The target is a PAS domain-containing protein from Rhodospirillales.

Target sequence: MTDETLVLRHPKLLSLYAFWLEQCAGAPLPLASALNPAELRPWLGNLLIMDVVRGADFVYSYYGQSFSDSFGEDRVGQSIARLPEGQSDILRAEYDTVRSEIKPVARVYTADFDGVPSTWERLVLPLSEDGATVGKLLVGAYKLDRPHPIGMGTPRPV

Starting binder: LTLFTDDEALDYMKFYRMKGLSFEEIKRRVEGYFKEVAEEDGVKKKLIVTRDGDKYNFYVLELN

The two are predicted to dock like this:
Amino acid sequence: MTDETLVLRHPKLLSLYAFWLEQCAGAPLPLASALNPAELRPWLGNLLIMDVVRGADFVYSYYGQSFSDSFGEDRVGQSIARLPEGQSDILRAEYDTVRSEIKPVARVYTADFDGVPSTWERLVLPLSEDGATVGKLLVGAYKLDRPHPIGMGTPRPV
Amino acid sequence: LTLFTDDEALDYMKFYRMKGLSFEEIKRRVEGYFKEVAEEDGVKKKLIVTRDGDKYNFYVLELN
């Protein structure tokens, strides 16, 4: 059940959402095992995949090269708990919402790379391992062209 | 967008590694996809992927 209040600004994320809907093929969730990198090519460098781990933890299992380049590290194998405390709490709540409610979520947020704030859009899409429960998350994130309001307030969390 | 770059090749390898494939199987799939794209575009090039410890190397060779 897709909520029509899901608002996406970045055209790459609009097309990624359309792809995810197509992969559902009338089911509530697409299977993670059915995805391949050739079909994901338009987005692949700006994708990451989270594994849903026991105890409501989330671990990176794929980390697109655009993120490695932007953050200066490959996060595969890391828990989101290793992110800065404010950021990890926000991501955990958002990822847990997607997992438990089985619905996509999108958010515009401010991210700081080496002391330079920038505005991003993130789309979080649930995936199944077993056809019934959320076992992975497919996450796409792209930088928005508009500058964020530097010095206008606290950066909006993800 | 026709032939993929080193970054795209690396991402393909990382995605297949997440799926649990061996290096040899991943190498075969990535080199195979490059061949398909090159043939579709009429480009006489071949990708060779090698592994040196934790580092991947990508070599594009001309075909005659």
């Amino acid at each position: 059940m897709t909520d029509e209040t899901l608002v996406l600004r970045h055209p790459k994320l609009l097309s990624l959402y359309a792809f995810w809907l197509e992969q559902c093929a009338g089911a509530p969730l697409p299977l993670a095992s059915a995805l391949n990198p050739a079909e994901l090519r338009p987005w692949l460098g700006n994708l990451l995949i989270m594994d849903v781990v026991r105890g409501a933890d989330f671990v990176y299992s794929y980390y697109g090269q655009s993120f490695s380049d932007s953050f200066g590290e490959d996060r595969v194998g890391q828990s989101i708990a290793r992110l800065p405390e404010g950021q990890s709490d926000i991501l955990r709540a958002e990822y847990d919402t997607v997992r438990s409610e089985i619905k996509p979520v999108a958010r515009v947020y401010t991210a700081d790379f080496d002391g330079v704030p920038s505005t991003w859009e993130r789309l979080v899409l649930p995936l199944s391992e077993d056809g019934a429960t959320v076992g992975k998350l497919l996450v796409g994130a792209y930088k928005l062209d508009r500058p964020h309001p530097i010095g206008m307030g606290t950066p909006r969390p993800v | 967008l026709t032939l993929f770059t080193d970054d795209e090749a690396l991402d393909y390898m990382k995605f297949y590694r997440m799926k649990g494939l061996s290096f040899e199987e991943i190498k075969r799939r990535v080199e195979g996809y490059f061949k398909e794209v090159a043939e579709e575009d009429g480009v006489k090039k071949k990708l060779i992927v090698t592994r040196d410890g934790d580092k991947y190397n990508f070599y594009v060779l001309e075909l005659n």

All structures and effects on binding here are computed predictions, not measurements.

## Variant 1

Problem: In which direction do L to I at position 3 and F to E at position 15 of the starting binder push binding?

Solution: Sharply downward, by prediction. The binder's F15 lies against target L35, N36, P37, L40, L44, I49 and Y62, while its L3 only grazes target R41. The variant cannot be placed reliably. A charge in that largely hydrophobic patch is the likely cause, though the two substitutions are not separated.

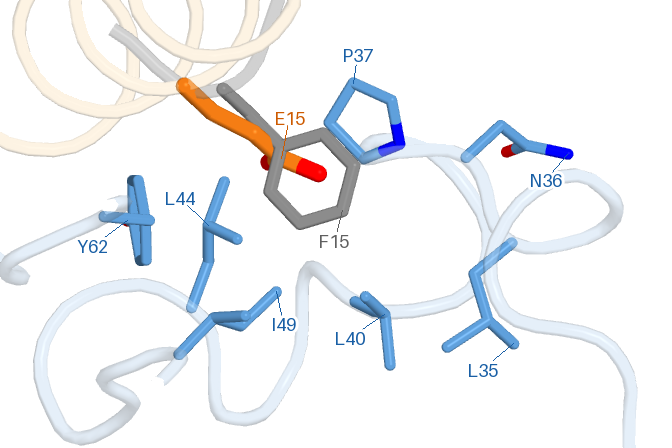
F to E at position 15, overlaid on the earlier pose, with the old side chain gray, the new one orange and target residues, including L40, L44 and Y62, blue. Here and below, any dashes link polar atoms that lie close in one sampled model; the text goes by what most predictions agree on, which may be fewer bonds.

## Variant 2

Problem: Should F to L at position 4 go into the affinity-maturation round?

Solution: Yes; it is predicted to boost binding, and this variant becomes the current lead. Either side chain at this loop position rests on target R41, but now the binder's T2 and the backbone of its L3 also hydrogen-bond to that arginine. The smaller leucine may let the loop settle around it.

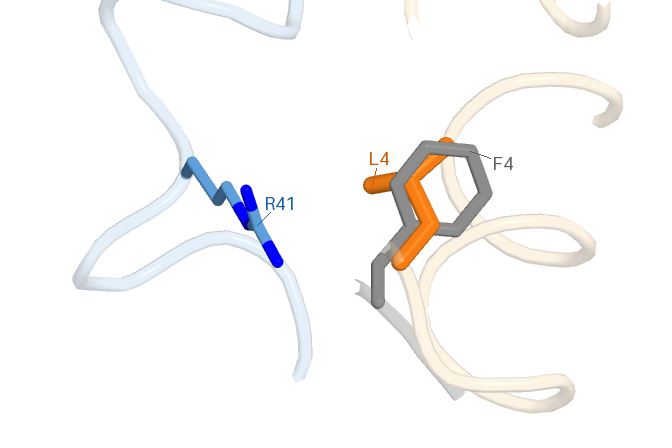
F to L at position 4, beside target R41.

## Variant 3

Problem: Does Y to V at position 16 hurt binding?

Solution: Yes, predicted binding suffers badly. Y16, in the binder's first helix, leans on target P37; with valine, no dependable binding arrangement emerges. Aromatic rings stack well on proline, and a short, branched side chain probably cannot reach it.

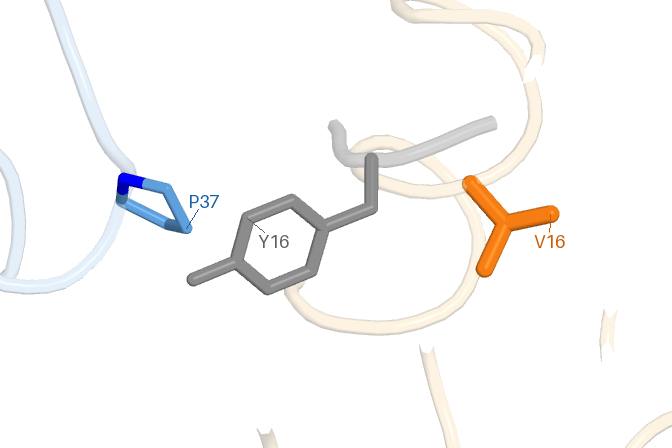
Y to V at position 16, overlaid on the earlier pose, with target P37.

## Variant 4

Problem: Where does the variant with F to L at position 15 land relative to the current lead?

Solution: Far below it in predicted binding, with no trustworthy placement. Leucine is still hydrophobic, so that property alone seems insufficient. Covering the target patch from L35 and P37 across to I49 and Y62 probably takes the size and shape of the ring.

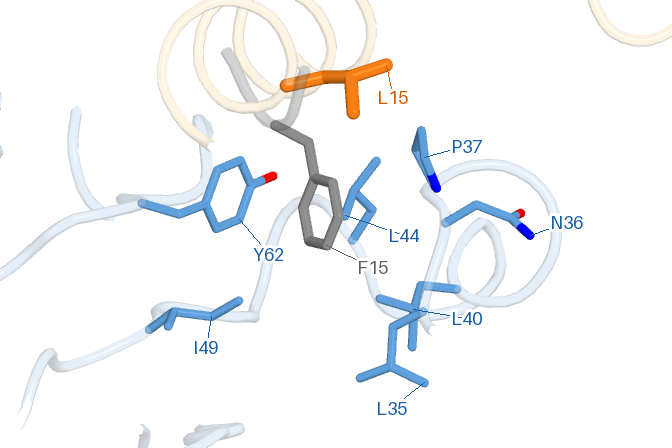
F to L at position 15, overlaid on the earlier pose, among target residues including L35, P37, I49 and Y62.

## Variant 5

Problem: Which way do M to A at position 13 and D to L at position 41 push binding?

Solution: Upward, as modelled, and both carry forward into the current lead. Neither binder position holds a steady contact with the target before or after, so contacts do not explain the gain. Alanine and leucine might stabilize the first and second helices, respectively, but neither can be credited alone.

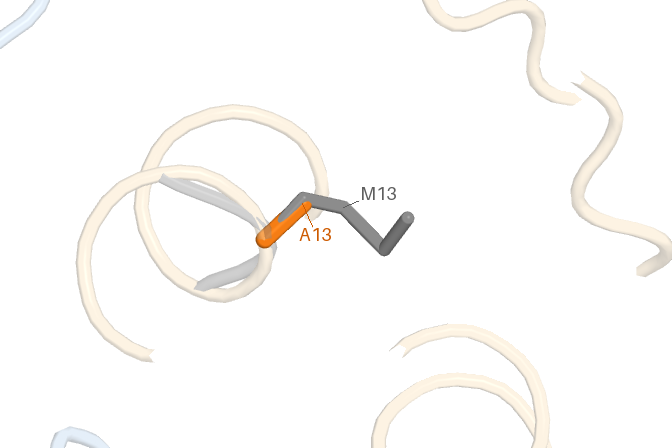
M to A at position 13, with no target residue near enough to draw.

## Variant 6

Problem: Should D to V at position 11 and K to A at position 14 go into affinity maturation?

Solution: No; they are predicted to undermine binding severely, leaving the binder's placement uncertain. From the binder's first helix, D11 hydrogen-bonds to target Y62 and the Q65 backbone, and its neighbour K14 to target Q65 and the Y63 backbone. Neither new side chain can make these bonds, which plausibly explains the joint loss.

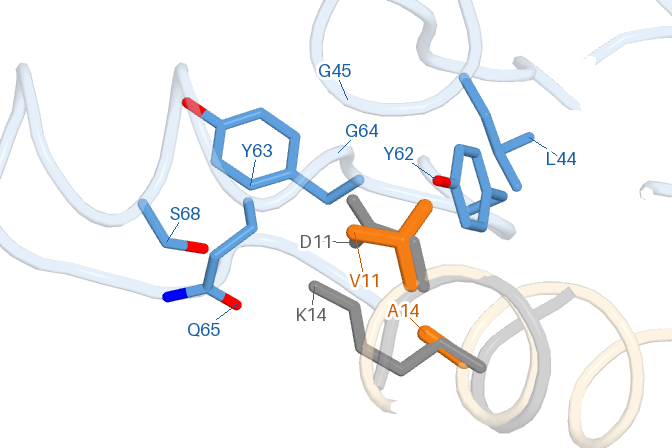
D to V at position 11 and K to A at position 14, overlaid on the earlier pose, near target Y62, Y63 and Q65.

## Variant 7

Problem: Does L to W at position 3 hurt binding?

Solution: Yes, and the predicted loss is large. This loop residue keeps its backbone hydrogen bond to target R41, and the binder's E8 and Y33 even gain contacts there, while its M18 loses touch with target I49. These mixed changes do not readily explain so steep a drop.

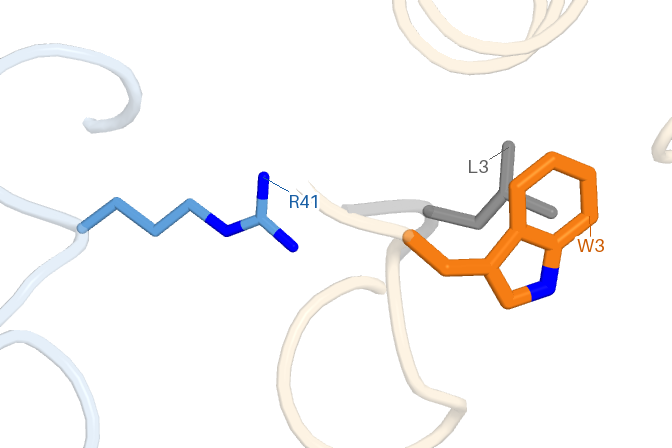
L to W at position 3, beside target R41.

## Variant 8

Problem: Where does Y to W at position 16 land relative to the current lead?

Solution: On par in predicted binding, so tyrosine stays. Tryptophan still covers target P37 and also reaches N36, to no evident benefit. Set beside the valine result, this suggests that a ring against the proline is what counts.

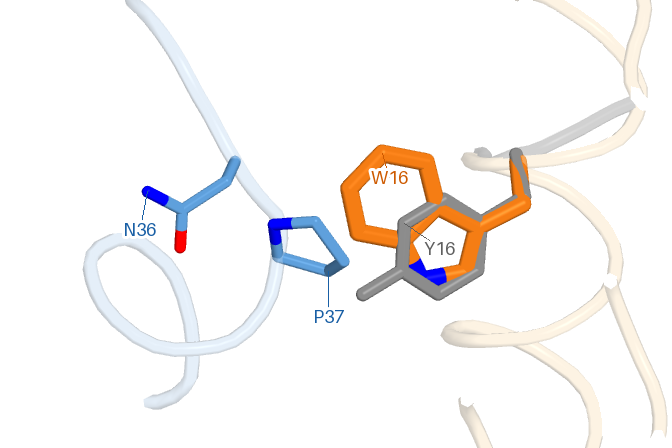
Y to W at position 16, with target N36 and P37.

## Variant 9

Problem: In which direction do D to P at position 11 and K to E at position 19 push binding?

Solution: Steeply downward in the prediction, which finds no reliable complex. Proline cannot make the aspartate's hydrogen bonds to target Y62 and Q65 and may distort the first helix. The binder's K19 donates hydrogen bonds to the backbone of target S33 and L35, which glutamate cannot do. Either substitution could be responsible.

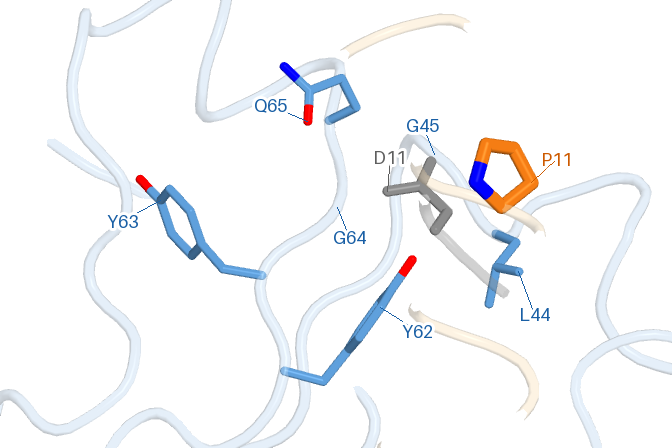
D to P at position 11, overlaid on the earlier pose, near target L44, Y62 and Q65.

## Variant 10

Problem: Should Y to F at position 12 go into the affinity-maturation round?

Solution: Yes; it is expected to strengthen binding and joins the current lead. Both rings sit against target P37, A38, R41 and L44, but Y33 in the binder's second helix now also touches and hydrogen-bonds to target R41. Removing the hydroxyl may suit this mostly nonpolar spot and leave room for that pairing.

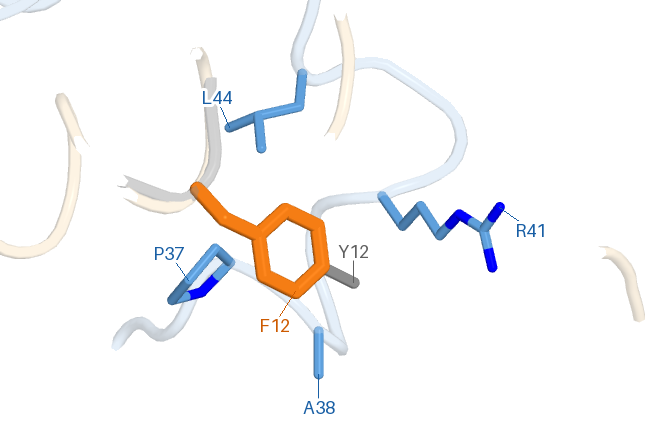
Y to F at position 12, with target P37, A38, R41 and L44.

## Variant 11

Problem: Does Y to F at position 16 hurt binding?

Solution: No, predicted binding is essentially unchanged, and the current lead stands. Phenylalanine keeps the contact with target P37, so the hydroxyl appears dispensable as long as the ring remains.

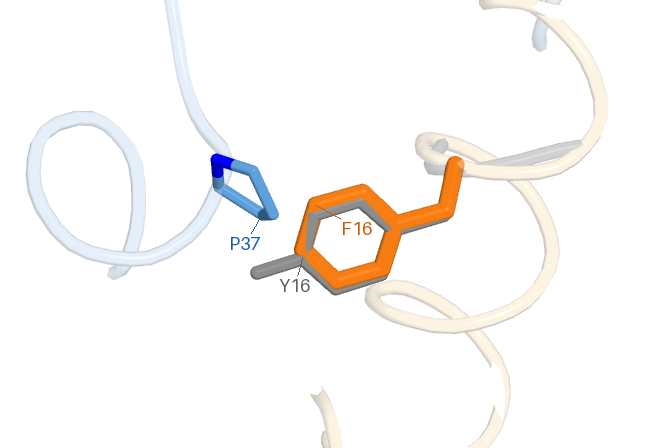
Y to F at position 16, against target P37.

## Variant 12

Problem: Where does D to Y at position 11 land relative to the current lead?

Solution: Below it, by prediction. Tyrosine touches target L44, G45 and Q65 but gives up the hydrogen bonds to Y62 and the Q65 backbone. The binder's K14 also loses its bond to target Y63, and its D7 parts from target Q65 and D69. The bulky ring seems to disrupt a polar network that the short aspartate fits.

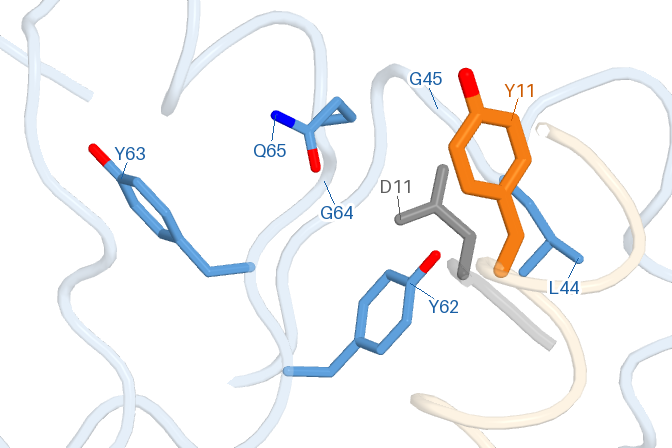
D to Y at position 11, near target L44, G45, Y62 and Q65.

## Variant 13

Problem: Which way does E to P at position 8 push binding?

Solution: Far downward, as computed. The binder's E8 forms a salt bridge with target R41, whereas proline merely rests against it. Binder residues T2 and L3 lose their hydrogen bonds to that arginine too. The missing charge and an altered backbone early in the first helix may both contribute.

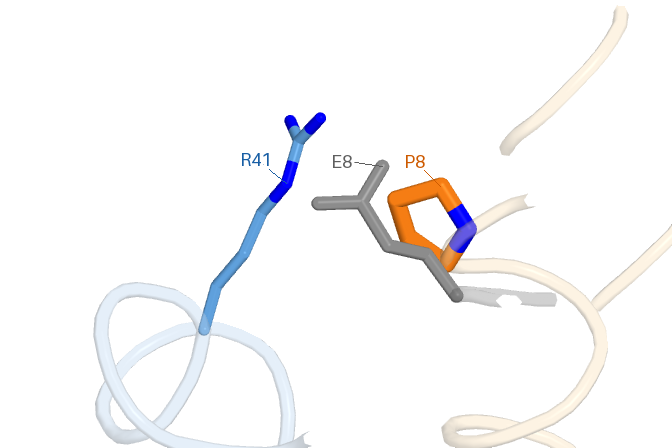
E to P at position 8, beside target R41.

## Variant 14

Problem: Should L to P at position 4 go into affinity maturation?

Solution: Optional; predicted binding seems unaffected, and leucine is kept. Proline only brushes target R41, so leucine's closer contact appears inessential. Proline's rigidity may compensate by holding the loop in shape.

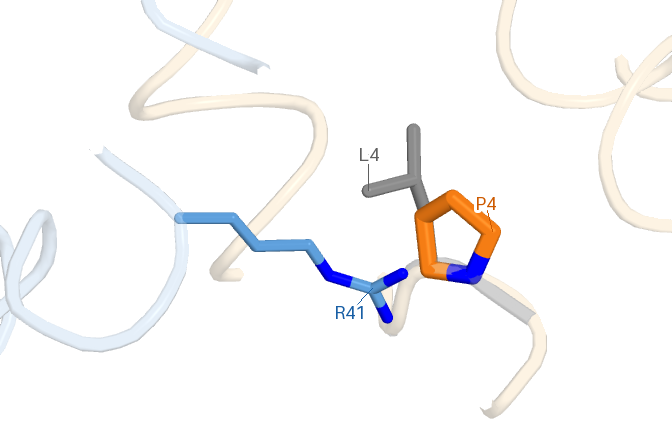
L to P at position 4, beside target R41.

## Variant 15

Problem: Does D to K at position 6 hurt binding?

Solution: No, modelled binding is about the same, and aspartate stays. Neither residue at this first-helix position steadily contacts the target, which probably explains why reversing the charge is tolerated. The binder's K14 loses its hydrogen bond to target Q65 at no apparent cost.

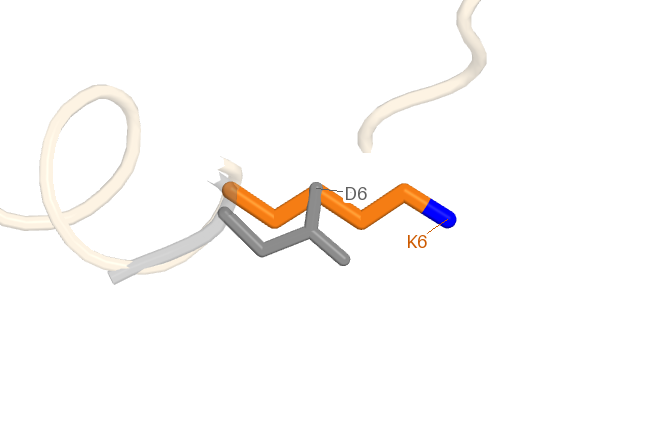
D to K at position 6, with no target residue near enough to draw.

## Variant 16

Problem: Where does the variant with L to A at position 4 and F to Y at position 12 land relative to the current lead?

Solution: Below it in predicted binding. Alanine scarcely reaches target R41, and binder positions 12 and 33 both stop packing against it. Restoring tyrosine undoes the favorable substitution of variant 10, which could account for the decline, so alanine's share is unknown.

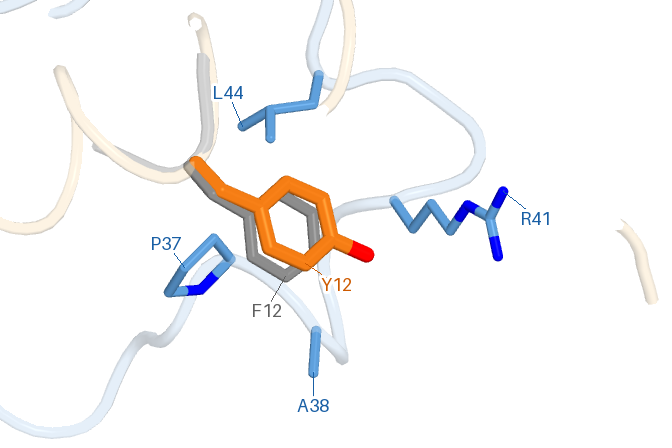
F to Y at position 12, with target P37, A38, R41 and L44.

## Variant 17

Problem: In which direction does T to S at position 2 push binding?

Solution: Nowhere; predicted binding stays put, and threonine remains. Both loop residues hydrogen-bond to target R41 through backbone and side chain. Serine preserves the hydroxyl, so threonine's extra methyl group seems to add little.

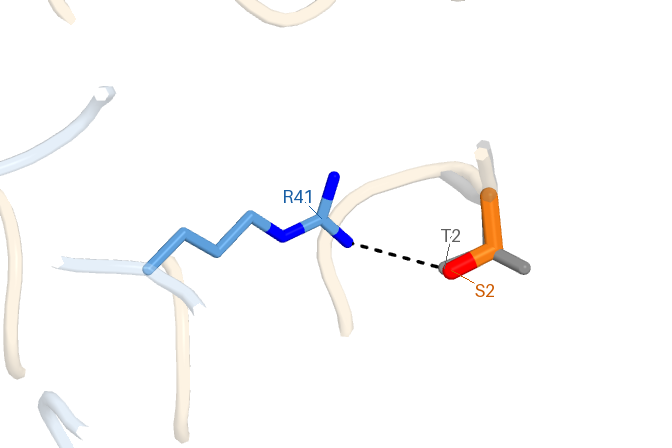
T to S at position 2, beside target R41.

## Variant 18

Problem: Should L to G at position 4 go into the affinity-maturation round?

Solution: No; it is expected to weaken binding. Glycine hardly meets target R41, and the binder's L3 loses its backbone hydrogen bond there. Since proline also makes little contact yet is tolerated, a more flexible loop is a likelier cause than lost packing alone.

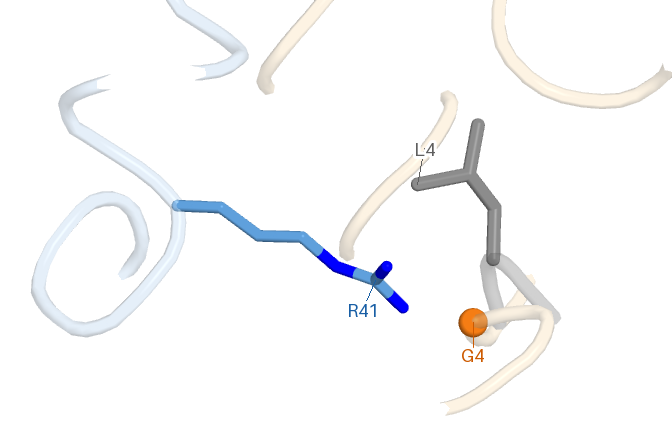
L to G at position 4, beside target R41.

## Variant 19

Problem: Does D to I at position 7 hurt binding?

Solution: No, computed binding is essentially unchanged, and the substitution is not kept. Isoleucine preserves this first-helix contact with target Q65 and removes a negative charge near target D69. The lack of benefit suggests that any repulsion there is minor.

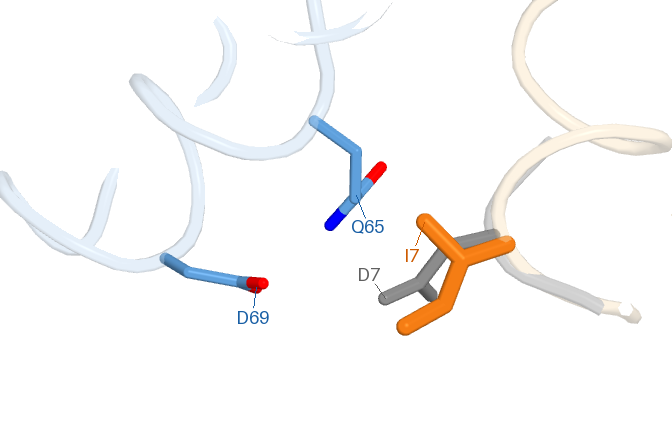
D to I at position 7, with target Q65 and D69.

## What the predictions favor

The best design overall is variant 10, predicted to bind far better than the start. It carries F to L at position 4, Y to F at position 12, M to A at position 13 and D to L at position 41.

Final binder: LTLLTDDEALDFAKFYRMKGLSFEEIKRRVEGYFKEVAEELGVKKKLIVTRDGDKYNFYVLELN

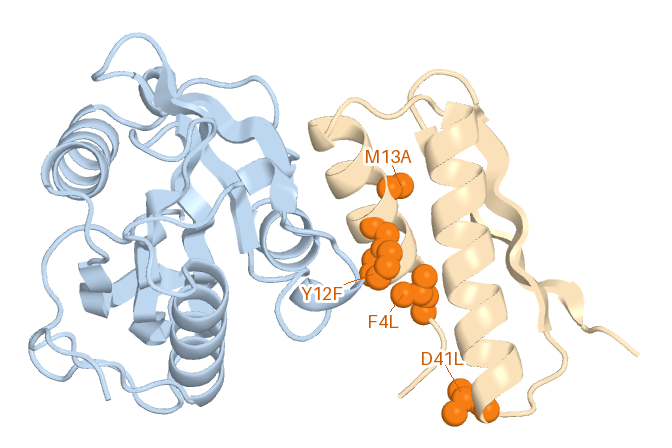
The final complex, with the target pale blue, the binder pale orange and side chains that differ from the start as orange spheres.

The predictions favor a first helix that presents aromatic rings to the target's hydrophobic surface: phenylalanine at binder position 15 for the patch around target L40, L44 and I49, phenylalanine over tyrosine at position 12, and tyrosine, phenylalanine or tryptophan at position 16 against target P37.

Polar contacts flank these rings. Aspartate is favored at binder position 11 for bonding to target Y62 and Q65. The binder's K14 and K19 bond to the target backbone, though neither is tested alone. Target R41 is best surrounded by the binder's E8 and Y33, a small hydroxyl side chain at position 2, the backbone at position 3, and leucine or proline at position 4. Away from the interface, the binder's A13 and L41 are favored as a pair.

The predictions disfavor leucine at binder position 15, valine at 16, tyrosine at 11, proline at 8, glycine at 4 and tryptophan at 3, while positions 6 and 7 tolerate the charge changes tried.